# An antibody Fv against the ATP synthase epsilon chain

Target, the ATP synthase epsilon chain of Ponticaulis: MSDAKLNFSLVSPARELFSGQVDHVIAPGSEGEFGVLPNHAPFMSTLRSGRVRIIDGNEVHRYFVHGGFADVTPEGLTILAEEAIRLEDLNEEGIREAITKAEIARSQAGDDKVAQFKAEGDIQRLKAQLEALSEAHH

Starting Fv: VH: EVQLVESGPGLVQPSQSLSITCTVSGFSFNVHMFHWVRQSPGKGLEWLGVIVGERFLRYNAAFISRLSITKDNSKSQVFFKMNSLQPNDTAVYYCDRFGIGGDGDHYWGQGTLVTVSA VL: DVLMTQSPLSLPVSLGDQASISCRSSQTLSNYPGYALVEWYLQKPGQSPKLLIYKSNNRAYGVPDRFSGSGSGTDFTLKISRVEAEDLGVYYCFQFQFGPYTFGGGTKLEIK

Predicted complex (target, then binder):
Amino acid sequence: MSDAKLNFSLVSPARELFSGQVDHVIAPGSEGEFGVLPNHAPFMSTLRSGRVRIIDGNEVHRYFVHGGFADVTPEGLTILAEEAIRLEDLNEEGIREAITKAEIARSQAGDDKVAQFKAEGDIQRLKAQLEALSEAHH
Amino acid sequence: EVQLVESGPGLVQPSQSLSITCTVSGFSFNVHMFHWVRQSPGKGLEWLGVIVGERFLRYNAAFISRLSITKDNSKSQVFFKMNSLQPNDTAVYYCDRFGIGGDGDHYWGQGTLVTVSA
Amino acid sequence: DVLMTQSPLSLPVSLGDQASISCRSSQTLSNYPGYALVEWYLQKPGQSPKLLIYKSNNRAYGVPDRFSGSGSGTDFTLKISRVEAEDLGVYYCFQFQFGPYTFGGGTKLEIK
């Protein structure tokens, strides 16, 4: 039995998306999902694109994360992400529409190699959001 | 086109501080993570730290006591400061933009050579 | 810290040869499914490193298909099927799965 709470922050370059004391965080590690509890050993690990689940009592908050890493210190857990969005705010139809727009942008980039590469990255990121939505059914 | 350009002092005396400015263009600055890396003959390539947003920082533990990274979103600039330089800190210092999602988008600055006189 | 050990340190070749460069990590690196956060770079004299391979086995945009990456766990390999003069320089592997992020010591590809 533990009454300790985990200090947790989810941060992007633009803003802090979540901050508080929680029971448990489950993050998409490189070898599979891993859990962080209070007093977890320190480490720093890059995350695969996927869902982060934040568990506090009966509440579960779910985010999609891309380009992130988990940073565990004695003060708690920080997840840093290039992109983070609440799973409930993702819209499957909107994501599919954005994929179509990115595919058009890729085809229209012509000789602009930077634009081609960016469009391809956008497509891959959006497809990872669709995968995260299908995983959230449980 | 993505460009990162480091501007530094070139020559530094022992025990002095090093300040380098990285100016970034070609991408939206405020949505990326920025890293510092150095390259020296004795130790090769070393990752020094990362800044995310205005305030989140993680430094390589070997440098944490003397390293400071800041940024100014309005100028699209990242600032690197390292105190108490010694001759073995002689290196080319790079400002890097890369996403840790593994998307193959690692962009290096041209680097700036910093020599610490013996 | 994850130590990345490259071999060989120097690889003399003739143009047209196949070249193979190894990188071994002190910890298992894998990013399910099917790749690791390992990159390969080429640095030519006076230049910054340039990305060749990302996610252990994907060529970066614009990189010729004579370059290939493979490996998993602790063993990663970069292969060049037919070395050209523009391929000469120093090759580095890089891992960013675990902080602090770390580079291999380099392999110099040079003419015999």
């Amino acid at each position: 039995m533990s009454d300790a709470k985990l200090n947790f922050s989810l941060v992007s370059p633009a803003r802090e998306l979540f901050s508080g004391q929680v029971d448990h965080v489950i993050a998409p590690g490189s070898e599979g999902e891993f859990g962080v509890l209070p007093n977890h050993a320190p480490f720093m690990s890059t995350l695969r694109s996927g869902r982060v689940r934040i568990i506090d009592g009966n509440e579960v908050h779910r985010y999609f994360v891309h380009g992130g890493f988990a940073d565990v210190t004695p003060e708690g857990l920080t997840i840093l992400a290039e992109e983070a969005i609440r799973l409930e705010d993702l819209n499957e139809e909107g994501i599919r529409e954005a994929i179509t727009k990115a595919e058009i942008a890729r085809s229209q980039a012509g000789d602009d190699k930077v634009a081609q590469f960016k469009a391809e990255g956008d497509i891959q990121r959006l497809k990872a959001q669709l995968e995260a939505l299908s995983e959230a059914h449980h | 086109e993505v460009q990162l350009v480091e501007s530094g002092p070139g020559l530094v005396q022992p025990s002095q501080s090093l300040s380098i400015t990285c100016t970034v263009s070609g991408f939206s600055f405020n949505v990326h993570m920025f890293h510092w890396v150095r390259q020296s003959p004795g130790k090769g390539l070393e990752w020094l730290g990362v800044i995310v947003g205005e305030r989140f920082l993680r430094y390589n533990a070997a440098f944490i006591s003397r390293l400071s990274i800041t940024k100014d979103n309005s100028k699209s600039q990242v600032f690197f400061k390292m105190n108490s330089l010694q001759p073995n800190d002689t290196a080319v210092y790079y400002c890097d933009r890369f996403g840790i999602g593994g998307d193959g988008d690692h962009y290096w600055g041209q680097g700036t050579l910093v020599t610490v006189s013996a | 810290d994850v130590l990345m050990t490259q071999s060989p340190l120097s690889l003399p070749v003739s143009l047209g040869d196949q070249a193979s460069i190894s990188c071994r990590s002190s910890q298992t690196l894998s990013n399910y499914p099917g790749y690791a956060l390992v990159e390969w770079y080429l640095q030519k004299p006076g230049q910054s490193p340039k990305l060749l391979i990302y996610k252990s086995n994907n060529r970066a945009y614009g990189v010729p298909d004579r370059f290939s990456g493979s490996g998993s766990g602790t063993d990663f390999t970069l292969k060049i099927s037919r070395v050209e003069a523009e391929d000469l320089g120093v090759y580095y592997c890089f891992q960013f799965q675990f902080g602090p992020y770390t580079f291999g010591g380099g392999t110099k590809l040079e003419i015999k």

The site is mostly a strand surface, with the target's hydrophobic M44, F69 and L80 lying near its acidic D71 and E82, bordered by loops and a helix. Numbering is sequential along each chain. Structures are predicted and all binding outcomes are inferred from them, with nothing measured.

## CDR-H1 and the surrounding loops

The first candidate, heavy M33F, replaces a methionine resting on target A81 and E82. It ranks higher and becomes the best design so far. The ring keeps those contacts and adds target P13 and L80, probably filling this nonpolar patch better than a flexible chain. Heavy I100 gains a backbone hydrogen bond to target E82 but leaves T46, and light Y32 loses its backbone bond to target S30.

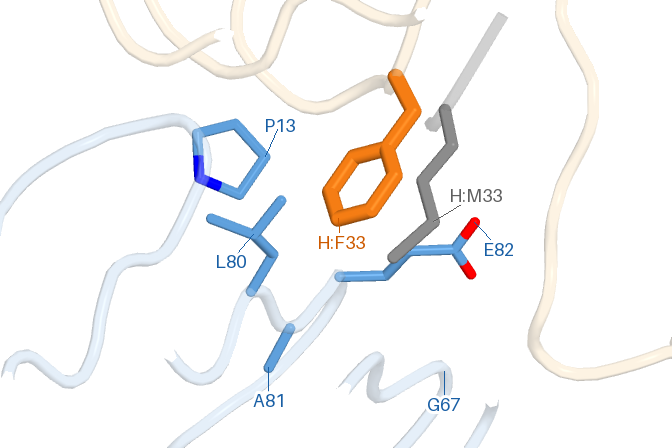
Heavy M33F with target P13, L80, A81 and E82, showing the old side chain in gray, the new in orange and the target in blue. Each close-up shows one of several predicted models, with close polar atoms joined by dashes; the text counts only contacts that most of the models share.

Heavy G102Y/light Y32A changes a glycine without steady contact and a tyrosine lying against target R48. The pair scores below the best design so far. The pose changes, with heavy Y102 on target T46 and F69 and light A32 grazing E31. This comparison cannot separate the two substitutions.

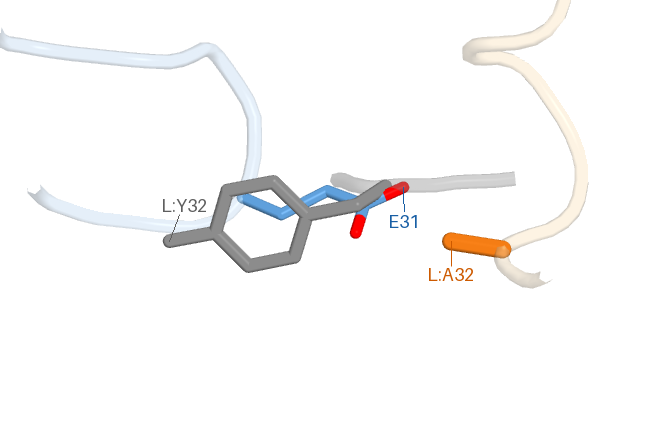
Light Y32A near target E31, with the old binder overlaid on the new pose.

Heavy R58Y/G101A alters an arginine that contacts target M44 and forms a salt bridge with D71, and a glycine that skims H66, G67 and E82. It ranks lower. The tyrosine touches target M44, F69 and D71, while the alanine meets H66 and bonds to E82 through its backbone. The lost salt bridge may matter, as may heavy D103 and D105 approaching the like-charged target E82.

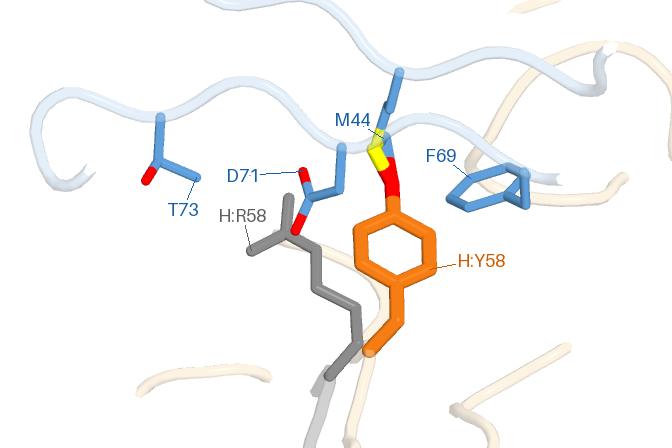
Heavy R58Y with target M44, F69 and D71.

Light Y32A alone removes the ring beside target R48. It is predicted to be neutral and is not retained. The alanine hardly reaches R48, and heavy I100 loses its bond to target E82. The ring seems dispensable, which suggests that the earlier pair suffered from heavy G102Y, alone or in combination.

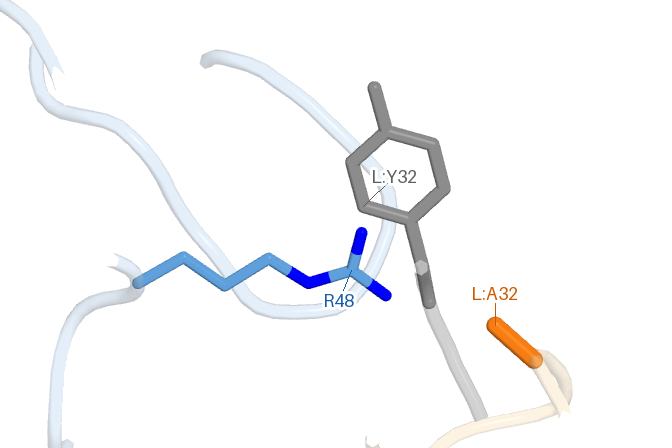
Light Y32A near target R48, with the old binder overlaid on the new pose.

Light F98Q replaces a CDR-L3 ring that rests on target S45. It comes out behind in the prediction. Glutamine only brushes target M44 and S45, so a broad ring apparently covers this strand better than a flexible polar chain.

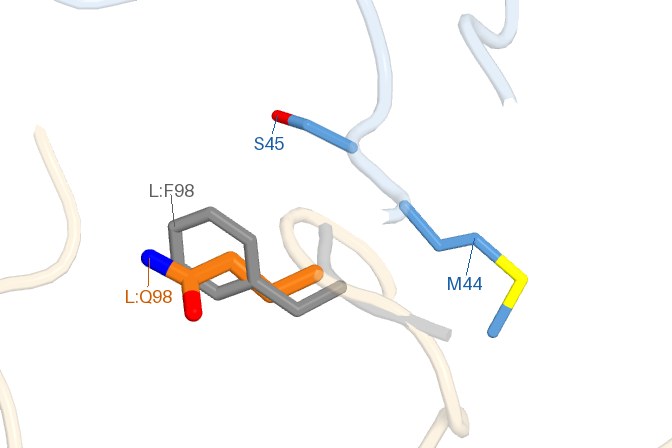
Light F98Q with target M44 and S45.

## The heavy-chain loops over the strands

Heavy I100K places a charge where isoleucine lies across target G67, G68 and F69. It ranks far lower, and no reliable complex is predicted. Glycines leave the target backbone exposed, and that shallow surface probably suits a compact hydrophobe better than a lysine needing solvation.

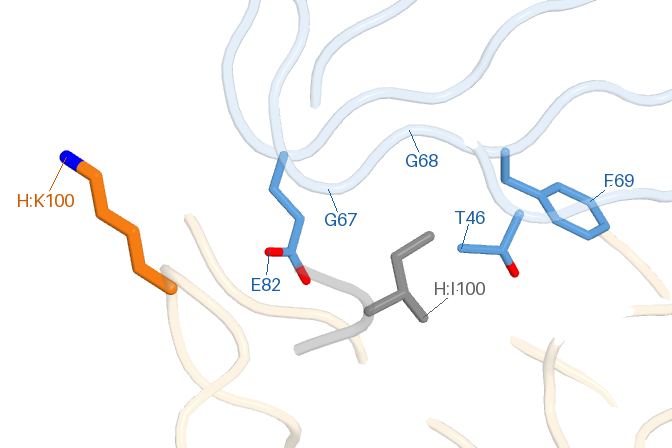
Heavy I100K overlaid on the earlier pose, with target G67, G68 and F69.

Heavy G101F enlarges the glycine that skims target H66, G67 and E82. It scores far below the best design so far, with no dependable placement. The loop may need glycine's small size or flexibility, consistent with the earlier candidate carrying alanine here.

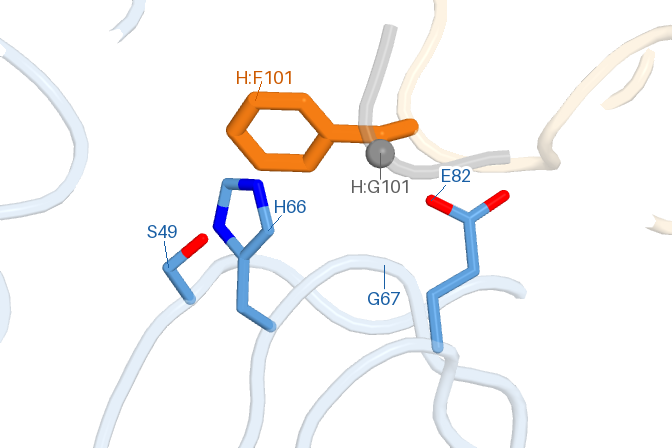
Heavy G101F with target H66, G67 and E82.

Heavy F33D exchanges the ring on target P13, L80, A81 and E82 for a carboxylate. It is predicted to be strongly deleterious, leaving the binding mode unresolved. Aspartate would give up nonpolar contact and bring negative charge beside target E82.

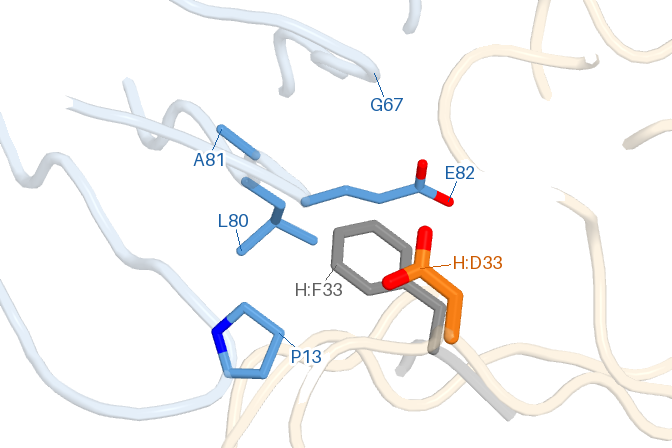
Heavy F33D overlaid on the earlier pose, with target P13, L80 and E82.

Heavy F56I changes the ring covering target V11, T78 and L80. The candidate falls far behind and has no trustworthy pose. Hydrophobicity alone appears insufficient, perhaps because a branched chain fits these strands less well than a flat ring.

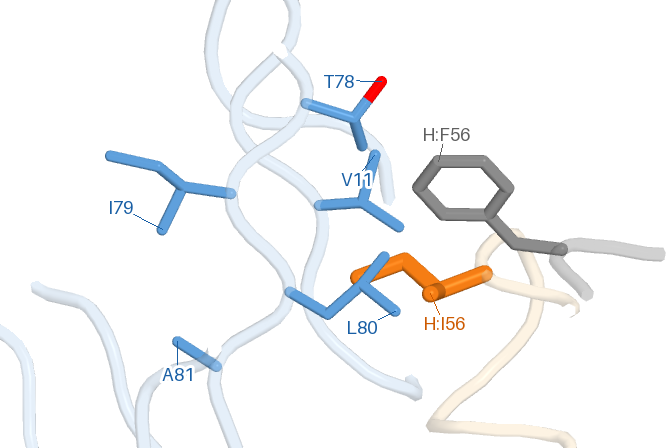
Heavy F56I overlaid on the earlier pose, with target V11, T78 and L80.

Heavy F98Y adds a hydroxyl to a residue only marginally in contact with target E82. It ranks much lower, without a settled complex. The target contacts do not explain this.

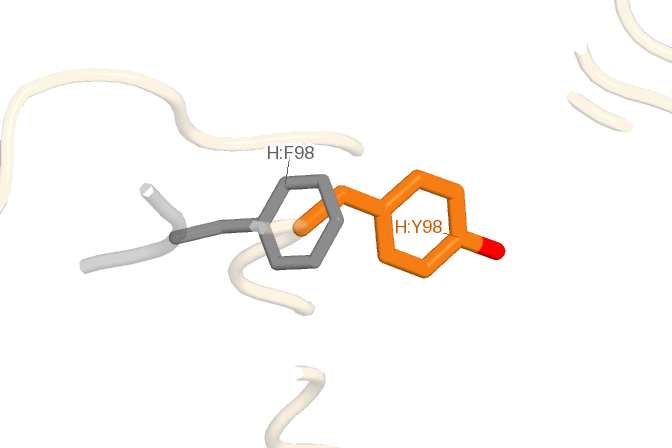
Heavy F98Y, with no target residue near enough to be drawn.

Heavy R58K keeps the positive charge at the position touching target M44 and D71. It scores far lower and cannot be placed reliably. Taken with the tyrosine candidate, this suggests a need for arginine's combination of charge, reach and a flat guanidinium group.

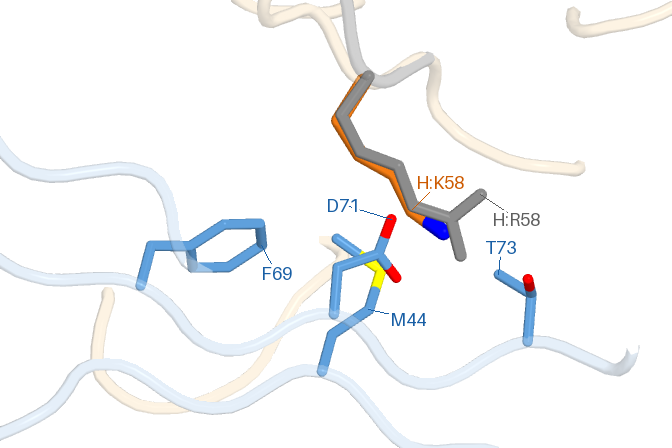
Heavy R58K overlaid on the earlier pose, with target M44, F69 and D71.

Heavy F33W/light T28V enlarges the ring at target P13 and L80 and replaces a threonine grazing target E31. The pair comes out far behind, with an uncertain pose. Tryptophan may be too bulky, but neither substitution is tested alone.

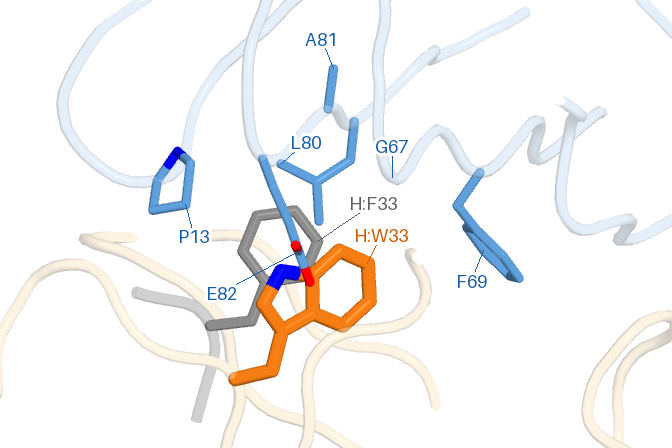
Heavy F33W with target P13, F69, L80 and E82.

Heavy G53S adds a small polar side chain where glycine lightly touches target P13. It ranks far lower, and the prediction finds no convincing arrangement. So faint an original contact offers no explanation.

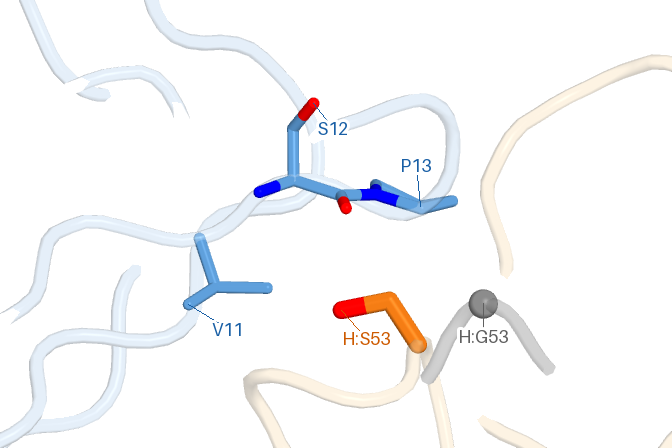
Heavy G53S overlaid on the earlier pose, with target V11, S12 and P13.

## CDR-H2 and the light-chain contacts

Heavy F56H/light A60F changes the ring on target V11, T78 and L80, together with an alanine lacking steady contact. The pair scores above its parent and becomes the best design so far. Histidine, also a flat ring, keeps target V11 and L80, while light F60 reaches F117 on the target helix. That aromatic contact is a plausible gain, although neither substitution can be credited individually.

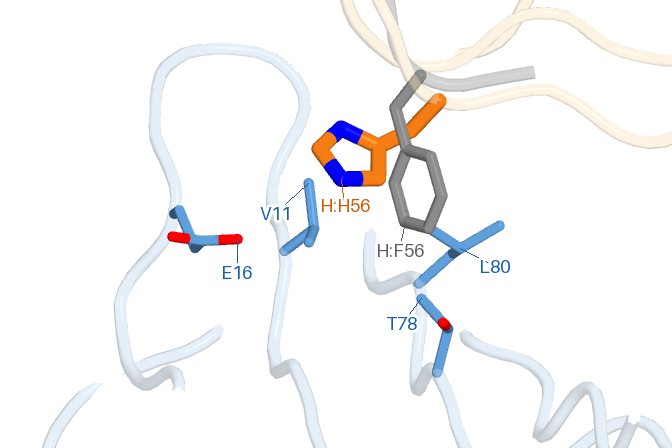
Heavy F56H with target V11, T78 and L80.

Heavy V50W enlarges a valine with no consistent target contact. It is predicted to be strongly deleterious, and the pose becomes indeterminate. The indole may crowd the space between the binder and the target strands.

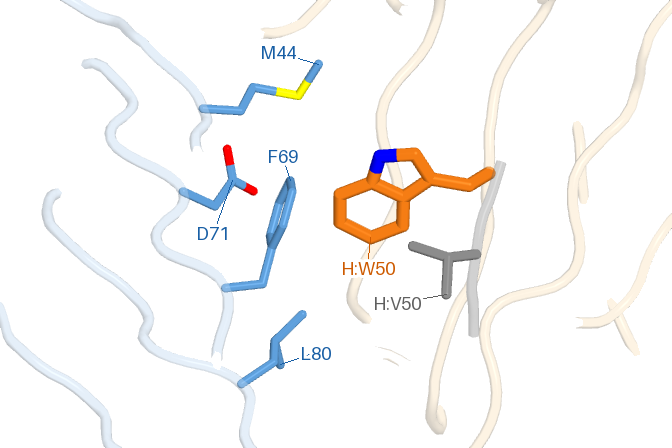
Heavy V50W with target M44, F69, D71 and L80.

Heavy G53N revisits the glycine beside target P13. It comes out ahead in the prediction and is carried forward. Asparagine lies against target P13 and hydrogen-bonds to the backbone of S12. Its amide may reach a partner that serine's shorter side chain cannot, although serine was tried in an earlier background.

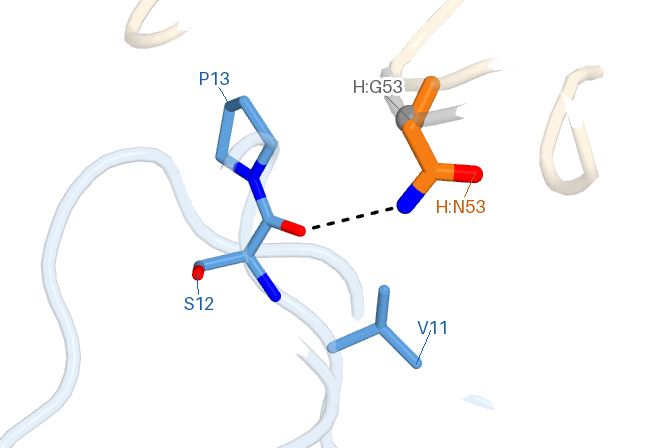
Heavy G53N with target V11, S12 and P13.

Heavy F33I/light Y101M replaces two rings, the first now touching target P13, F69, L80, A81 and E82, the second touching target M44 and hydrogen-bonding to T46. The pair ranks lower. Isoleucine retains only target E82, and methionine merely grazes F69. Heavy W47, V50 and H56 also lose hydrophobic contacts. New interactions, including a hydrogen bond from heavy H56 to target E16, apparently fail to compensate, and the two substitutions' shares are unknown.

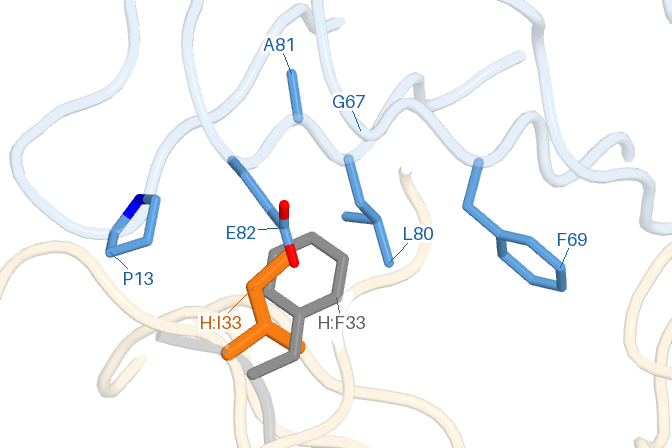
Heavy F33I with target P13, F69, L80 and E82.

## The interface as a whole

The best design overall carries heavy M33F/G53N/F56H and light A60F. It ranks far higher than the starting design, and its interface is predicted with confidence.

Final Fv: VH: EVQLVESGPGLVQPSQSLSITCTVSGFSFNVHFFHWVRQSPGKGLEWLGVIVNERHLRYNAAFISRLSITKDNSKSQVFFKMNSLQPNDTAVYYCDRFGIGGDGDHYWGQGTLVTVSA VL: DVLMTQSPLSLPVSLGDQASISCRSSQTLSNYPGYALVEWYLQKPGQSPKLLIYKSNNRFYGVPDRFSGSGSGTDFTLKISRVEAEDLGVYYCFQFQFGPYTFGGGTKLEIK

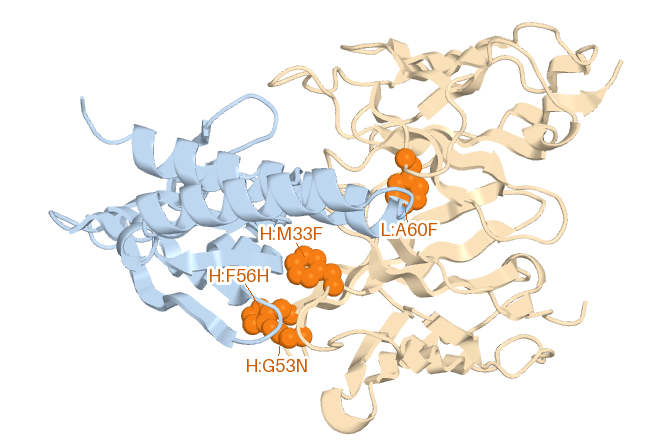
The final complex, with the target in pale blue, the binder in pale orange and the substituted side chains as orange spheres.

The predictions favor close coverage of the target strands by the heavy chain: phenylalanine at heavy 33 over target P13, F69 and L80, a flat ring at heavy 56 over target V11 and L80, and isoleucine at heavy 100 across target G67 to F69. The preferred polar partners are heavy R58 for target D71 and heavy N53 for the target S12 backbone.

On the light chain, the favored design keeps F98 on target S45, Y101 on target M44 and T46, and the CDR-L3 backbone hydrogen bonds to those two residues. Light Y54, F60 and Y61 surround target F117, though the benefit of F60 is seen only alongside heavy H56.

The predictions disfavor aspartate at heavy 33, lysine at heavy 58 or 100, and large rings at heavy 50, 101 and probably 102. Even the modest heavy substitutions F98Y, G53S and F56I fare poorly, so chemical similarity is an unreliable guide at this site.